The target is a TFIIB-type zinc ribbon-containing protein from Methanomicrobia.

Target sequence: MEEDFSIEPDEKMIKVCPVCGNSDLYYEAGGYMGMVYHCKNCGYIGSLVVEANEEMIKKIKEDYRSEKDKKNE

Starting nanobody, numbered sequentially along the chain: EVQLVESGGGLVQPGGSLRLSCAASGGTFSFSVYGWFRQAPGKEREFVAAIRISAGIQAYADSVKGRFTISADNSKNTAYLQMNSLKPEDTAVYYCAKIGAGGDDDWGQGTLVTVSS

In silico complex, binder last:
Amino acid sequence: MEEDFSIEPDEKMIKVCPVCGNSDLYYEAGGYMGMVYHCKNCGYIGSLVVEANEEMIKKIKEDYRSEKDKKNE
Amino acid sequence: EVQLVESGGGLVQPGGSLRLSCAASGGTFSFSVYGWFRQAPGKEREFVAAIRISAGIQAYADSVKGRFTISADNSKNTAYLQMNSLKPEDTAVYYCAKIGAGGDDDWGQGTLVTVSS
């Protein structure tokens, strides 16, 4: 699950929340017989984490903000 | 709350293919994260695949990489799971989920896939 669009040379990939794109993640033993991630920013709980560079993080955050805005209309 | 309806399950021989569909009712489909999970009898539910739709980011469990493909059609508010080279160990009830903030996930009721000769 590597190729999405383009990868910059010398890019830095970090683990971020798939829902909100924030990197403030915590993990613990969970209900799927293993470790699950908790996002301290949005409260996501699950086994999925995204390895993302700056551009991917920006896109995730934009989509998350757009979803919140639609729900508040 | 988003309502999710899975379809496309059935009985298939080993080596066969199926495409599952997950129709979502809601206006935020393209900004969302959708995933497929499965639960075999007597086992815990496990992650299969996920897509963050507008960003185009996909993830797969190691056990399905190269055989399964997740996709989405924004015009139909539908996520898909194309399952190729099916094995008996893929037999499970497959669930679609909208993965949300605050542990606020929405789940479908599941569609049964049986891989058996």
């Amino acid at each position: 699950m590597e190729e999405d669009f383009s990868i910059e040379p010398d890019e830095k990939m970090i683990k971020v929340c798939p829902v909100c794109g924030n990197s403030d993640l915590y993990y613990e033993a969970g209900g799927y017989m293993g470790m699950v991630y908790h996002c301290k920013n949005c409260g996501y709980i699950g086994s999925l984490v995204v390895e993302a560079n700056e551009e991917m993080i920006k896109k995730i955050k934009e989509d998350y903000r757009s979803e919140k805005d639609k729900k508040n209309e | 709350e988003v309502q999710l309806v899975e379809s496309g399950g059935g009985l298939v021989q080993p080596g066969g293919s199926l495409r599952l569909s997950c129709a979502a009712s809601g206006g935020t489909f393209s900004f969302s994260v959708y995933g497929w999970f499965r639960q075999a009898p007597g086992k815990e539910r496990e992650f299969v695949a996920a897509i963050r739709i507008s960003a185009g980011i996909q993830a797969y469990a190691d056990s399905v990489k190269g055989r399964f493909t997740i996709s989405a059609d924004n015009s139909k508010n539908t996520a898909y799971l194309q399952m190729n080279s099916l094995k008996p160990e893929d037999t499970a009830v497959y669930y679609c989920a909208k993965i949300g903030a605050g542990g606020d996930d929405d789940w479908g009721q599941g569609t049964l896939v049986t891989v058996s000769s």

All structures and outcomes here come from computer prediction rather than measurement, and real binding may differ.

## Design 1: R52F and S54V

R52F and S54V replace two polar CDR2 residues with hydrophobic ones. Neither has known contacts, because the starting nanobody cannot be placed reliably on the target. According to the prediction, the variant binds worse than the start, which stays the current lead. Its position is also uncertain, so no contact explains the decline.

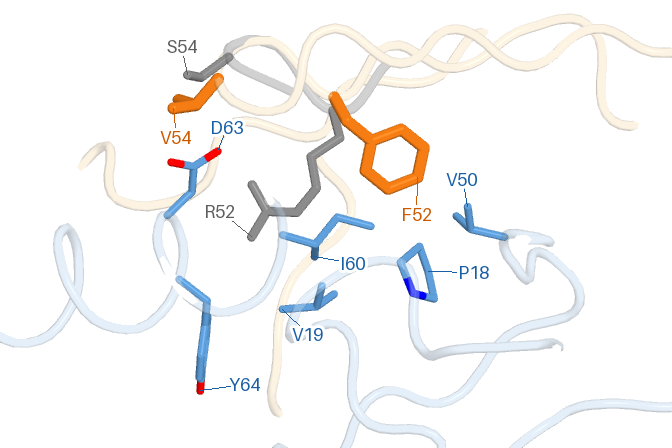
R52F and S54V with target P18, V19, I60 and D63, showing old side chains in gray, new ones in orange and target residues in blue. Only one of the repeated predictions is pictured each time, with dashes for its possible hydrogen bonds; the text counts only contacts that most of the models share.

## Design 2: G100T

G100T adds a branched side chain at a CDR3 glycine with no established partner. The G100T form is predicted to perform on a par with the current lead. No clear binding mode emerges, and the substitution is dropped.

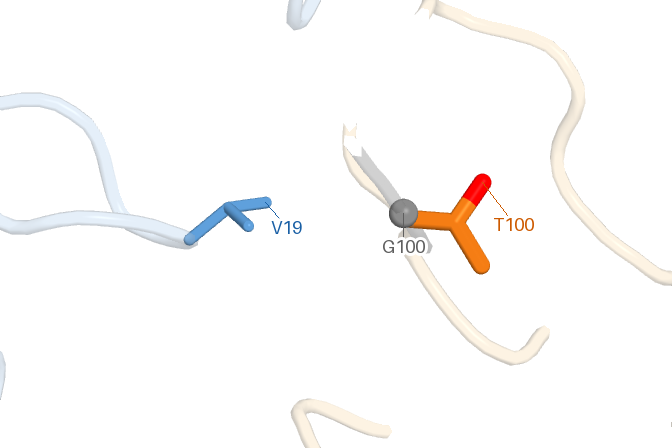
G100T with target V19.

## Design 3: F31T and A101P

F31T shrinks a CDR1 side chain, while A101P constrains the CDR3 backbone, both at positions without defined contacts. The variant should bind about as well as the current lead. Its placement stays unresolved, and the pair is set aside.

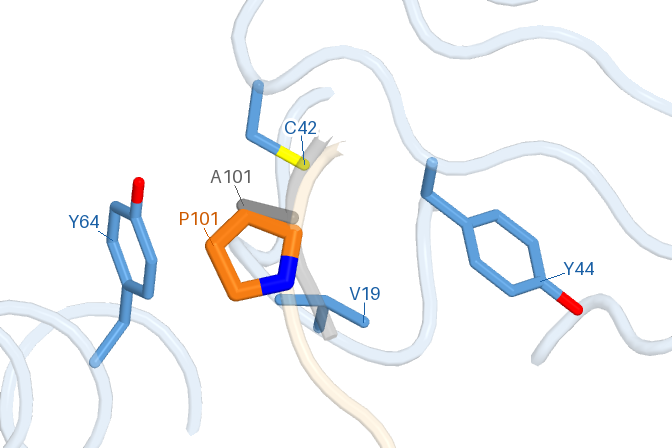
A101P with target V19, C42, Y44 and Y64.

## Design 4: T28E and F31D

T28E and F31D put negative charges at two CDR1 positions whose partners are unknown. Predicted binding is worse than for the current lead. Without a dependable structure, neither charge can be singled out, and neither is kept.

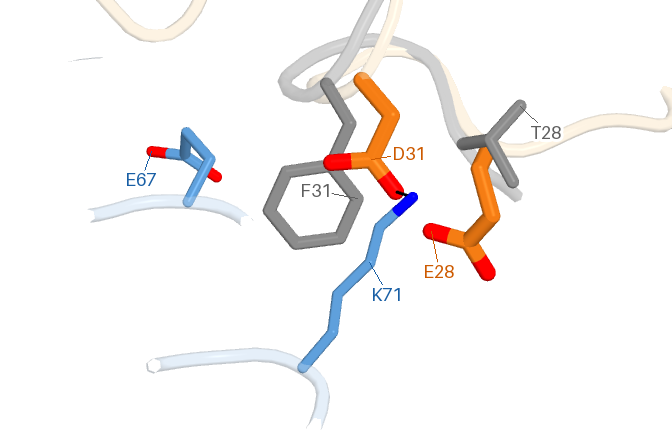
T28E and F31D with target E67 and K71, the old binder superimposed on the new pose.

## Design 5: F31W and G102I

F31W and G102I add hydrophobic bulk to CDR1 and CDR3, where the original residues have no assignable contacts. In the model, this form performs worse than the current lead and is discarded. Its orientation is too uncertain to suggest a cause.

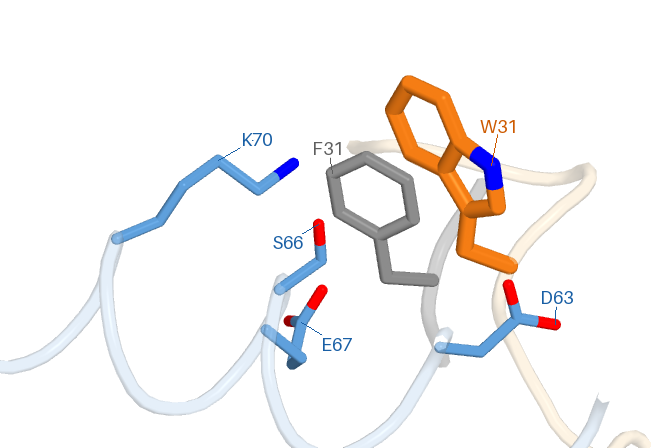
F31W with target D63, S66, E67 and K70.

## Design 6: F31N and D105M

F31N makes a CDR1 residue polar, and D105M removes a CDR3 charge. Neither old residue has a known partner. The variant is expected to bind less tightly than the current lead. It too lacks a settled position, and the starting sequence stands.

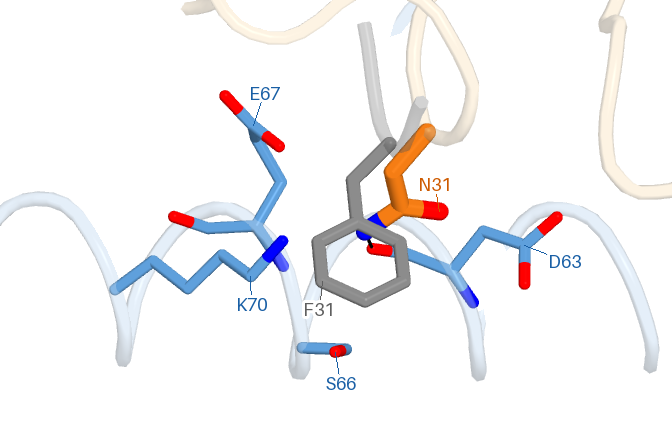
F31N with target D63, S66, E67 and K70.

## Design 7: F31T

F31T is now made alone in CDR1, where the contacts of F31 remain undefined. According to the prediction, the variant binds no differently from the current lead and is not adopted. Threonine by itself does not anchor the nanobody.

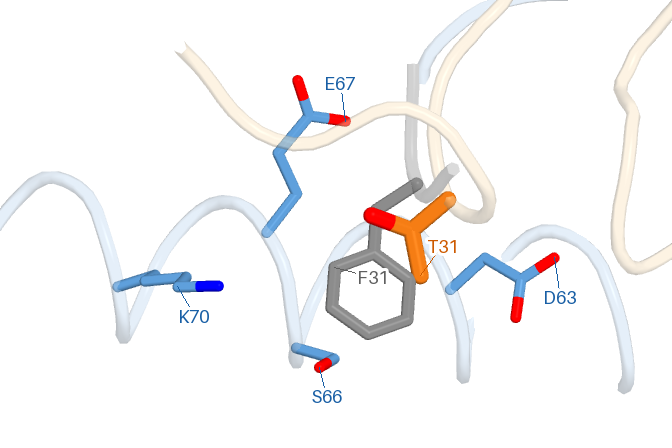
F31T with target D63, S66, E67 and K70.

## Design 8: F31T and A55M

F31T is paired with A55M in CDR2, again replacing residues without established contacts. This form is predicted to outperform the current lead and replaces it.

A defined complex appears, with binder T31 against target D63 and binder M55 across target M56, K59 and I60. Methionine's long, flexible side chain plausibly suits this helical patch, which includes the hydrocarbon stem of a lysine. Since F31T alone made no difference, A55M is the likely driver, though it may need the threonine.

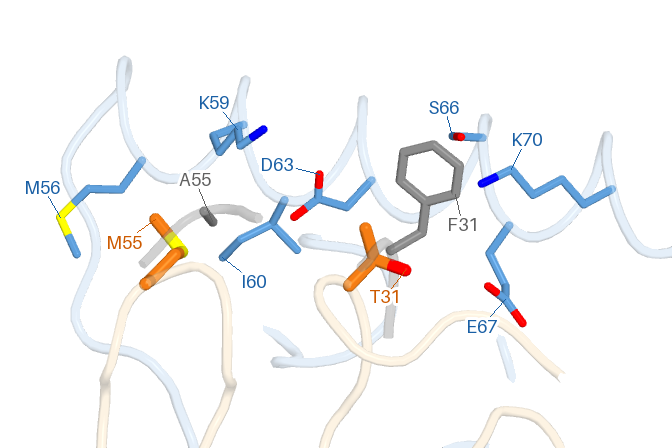
A55M and F31T with target M56, K59, I60 and D63.

## Design 9: G102I

G102I alters a CDR3 glycine that forms backbone hydrogen bonds with target C42 and G43. The variant should bind as well as the current lead. Isoleucine keeps the C42 bond and rests against G43 instead of bonding to it, perhaps an even trade. Glycine is retained.

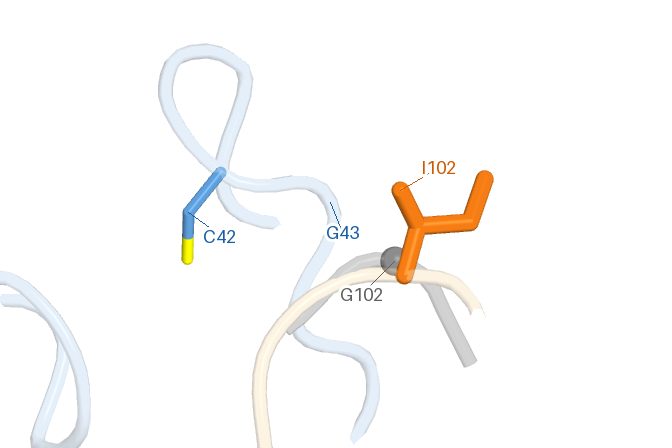
G102I with target C42 and G43.

## Design 10: I57S

I57S shortens a CDR2 side chain that lies against target V50. The model has this variant binding better than the current lead, and it is carried forward.

Serine still meets V50, and the binder's framework residue E44 gains contact with target Y32. The smaller residue may let the nanobody seat itself more comfortably, although the contacts do not establish this.

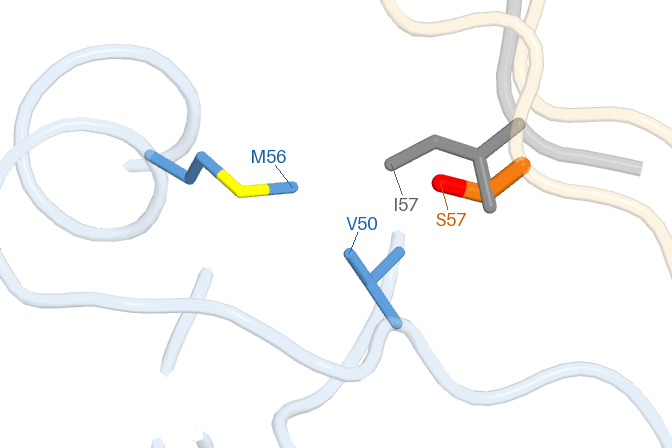
I57S with target V50 and M56.

## Design 11: A101M

A101M lengthens a CDR3 alanine that nestles against target C42. The computed performance falls below that of the current lead, so alanine stays.

Methionine reaches target Y64 and K68 but leaves C42. Binder G102 loses its backbone bond to target G43, and binder E44 parts from target Y32. The extra bulk probably shifts CDR3 away from the target's strand.

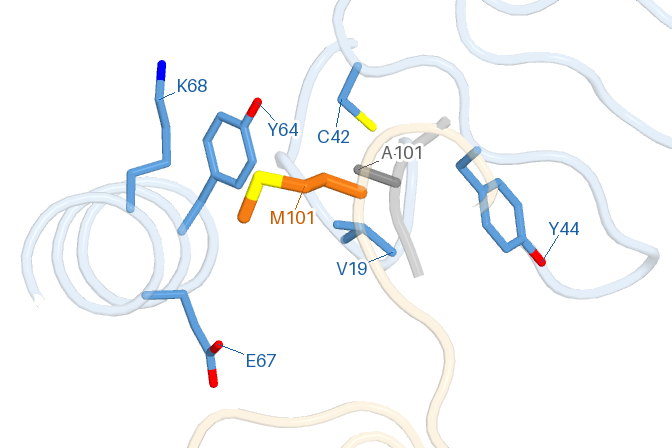
A101M with target C42, Y64 and K68.

## Design 12: D105Y

D105Y replaces a CDR3 aspartate that has no lasting contact with the target. The variant is expected to bind more tightly than the current lead and takes its place.

Tyrosine hydrogen bonds to the backbone of target I45, and the bond with target G43 passes from binder G102 to G103. Tyrosine's longer reach likely supplies a link that outweighs the accompanying loss of a salt bridge between binder D104 and target K71.

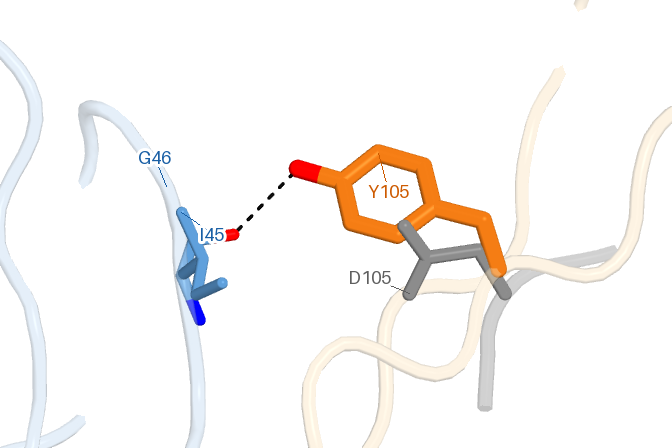
D105Y with target I45 and G46.

## Design 13: R52K and Q58T

R52K and Q58T both lie in CDR2. R52 hydrogen bonds to the backbone of target P18, leans on P18 and I60, and forms a salt bridge with D63, while Q58 only grazes target L48. According to the prediction, the variant binds better than the current lead, and both substitutions are kept.

Lysine preserves those interactions and adds target V50, whereas threonine remains marginal. Binder S54 gains a hydrogen bond to target D63, and binder G102 recovers its bond to target G43. The slimmer lysine may fit this partly hydrophobic site better, but the two substitutions are not tested separately.

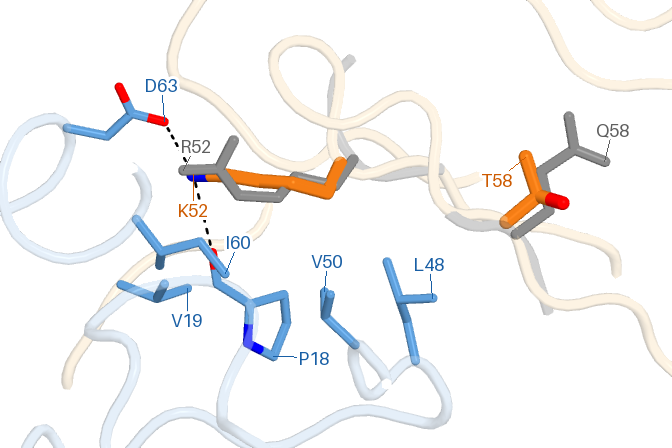
R52K and Q58T with target P18, L48, V50, I60 and D63.

## Design 14: G100L and G103S

G100L and G103S replace two CDR3 glycines. G100 brushes target V19 and Y44, and G103 bonds to the backbone of target G43. This form is predicted to perform worse than the current lead and is dropped.

Leucine gains no firm contact, while serine loses the backbone bond and merely skims G43 and I45. The loop may need glycine's conformational freedom here, though either substitution could be responsible.

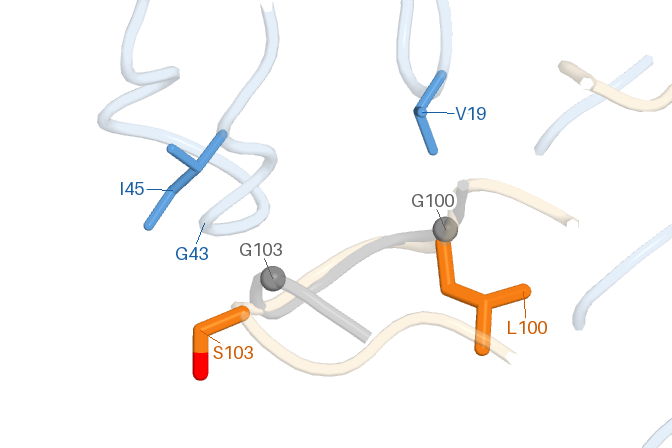
G100L and G103S with target V19, G43 and I45.

## Design 15: A50G

A50G removes a CDR2 methyl group that touches target L48. The variant should bind about as well as the current lead, which is retained. Contact with L48 fades and binder G102 loses its bond to target G43, but neither loss appears costly.

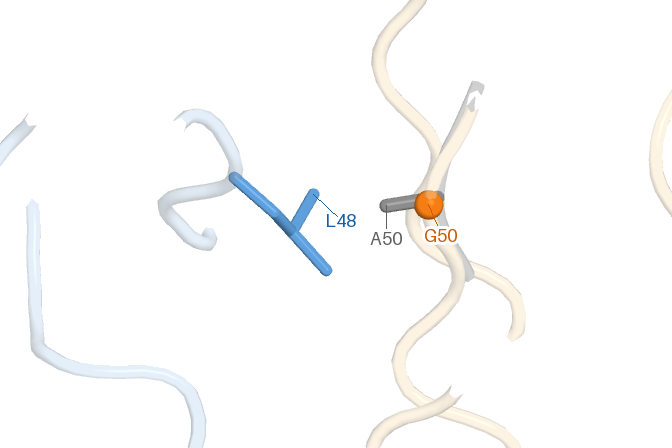
A50G with target L48.

## Design 16: S32G and G102N

S32G changes a CDR1 serine in faint contact with target E67, and G102N changes the CDR3 glycine bonded to the backbone of target C42 and G43. Predicted binding is better than for the current lead, so both are adopted.

Glycine stays peripheral, and asparagine keeps both backbone bonds. Binder V33 now meets target V19, and binder D104 regains its salt bridge with target K71. These gains at neighboring residues suggest a subtle adjustment of the loops, attributable to neither substitution alone.

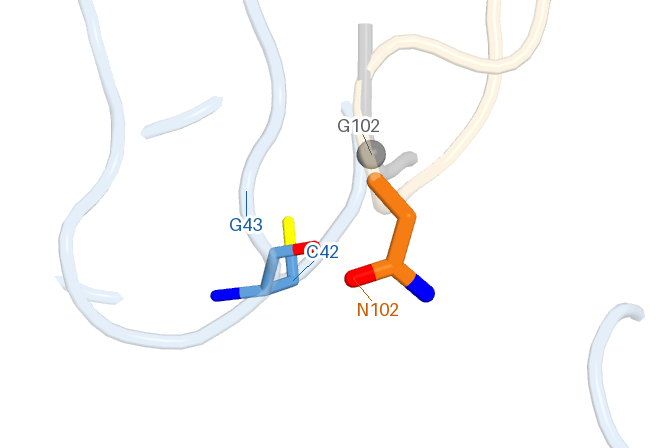
G102N with target C42 and G43.

## Design 17: K52R and Y105N

K52R changes the CDR2 lysine that engages target P18, V50, I60 and D63, while Y105N changes the CDR3 tyrosine bonded to target I45. In the model, this form performs far worse than the current lead, and both substitutions are rejected.

Arginine keeps the P18 bond and D63 salt bridge but loses V50. Asparagine finds no stable partner, probably being too short to reach I45, and binder V33 leaves target V19. Both positions retreat from earlier favorable choices, so both may contribute.

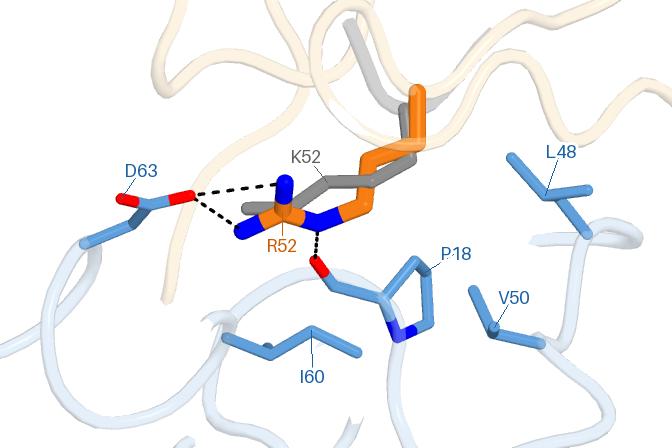
K52R with target P18, V50, I60 and D63.

## What the target favors

The best overall is design 16, carrying F31T, S32G, R52K, A55M, I57S, Q58T, G102N and D105Y. It is predicted to bind far better than the start, with a confidently modelled interface.

Final sequence: EVQLVESGGGLVQPGGSLRLSCAASGGTFSTGVYGWFRQAPGKEREFVAAIKISMGSTAYADSVKGRFTISADNSKNTAYLQMNSLKPEDTAVYYCAKIGANGDYDWGQGTLVTVSS

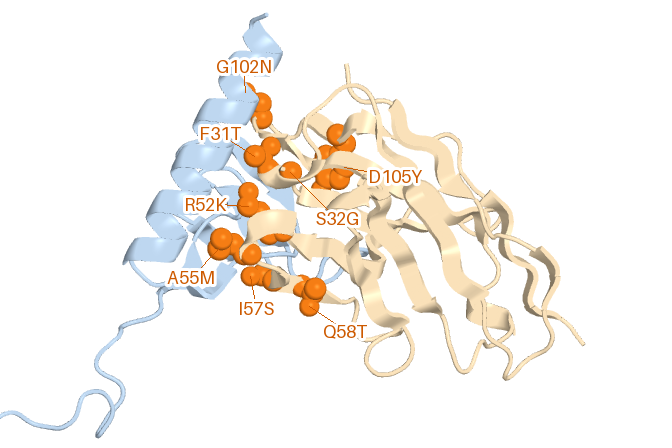
The final complex, with the target pale blue, the binder pale orange and side chains that differ from the start as orange spheres.

Along the target's helical surface, the predictions favor a flexible hydrophobic residue at binder position 55, covering M56, K59 and I60. Polar partners complete this side: binder K52 and S54 engage target D63, binder T31 and K98 engage target E67, and binder T28 and D104 meet target K70 and K71, respectively. Lysine at 52 also reaches target P18 and V50, with a small serine preferred at 57.

At target C42 to I45, the predictions favor backbone pairing with CDR3. This goes with a small alanine at binder position 101, asparagine at 102, glycine at 103 and a tyrosine at 105 long enough to bond to I45. Hydrophobic contacts surround it, with binder V33 on target P18 and V19, binder I99 on target Y44, and the framework's F37 and F47 on target M33.

The predictions disfavor bulk at binder position 101, replacing glycines 100 and 103 together, and combining arginine at 52 with a short side chain at 105.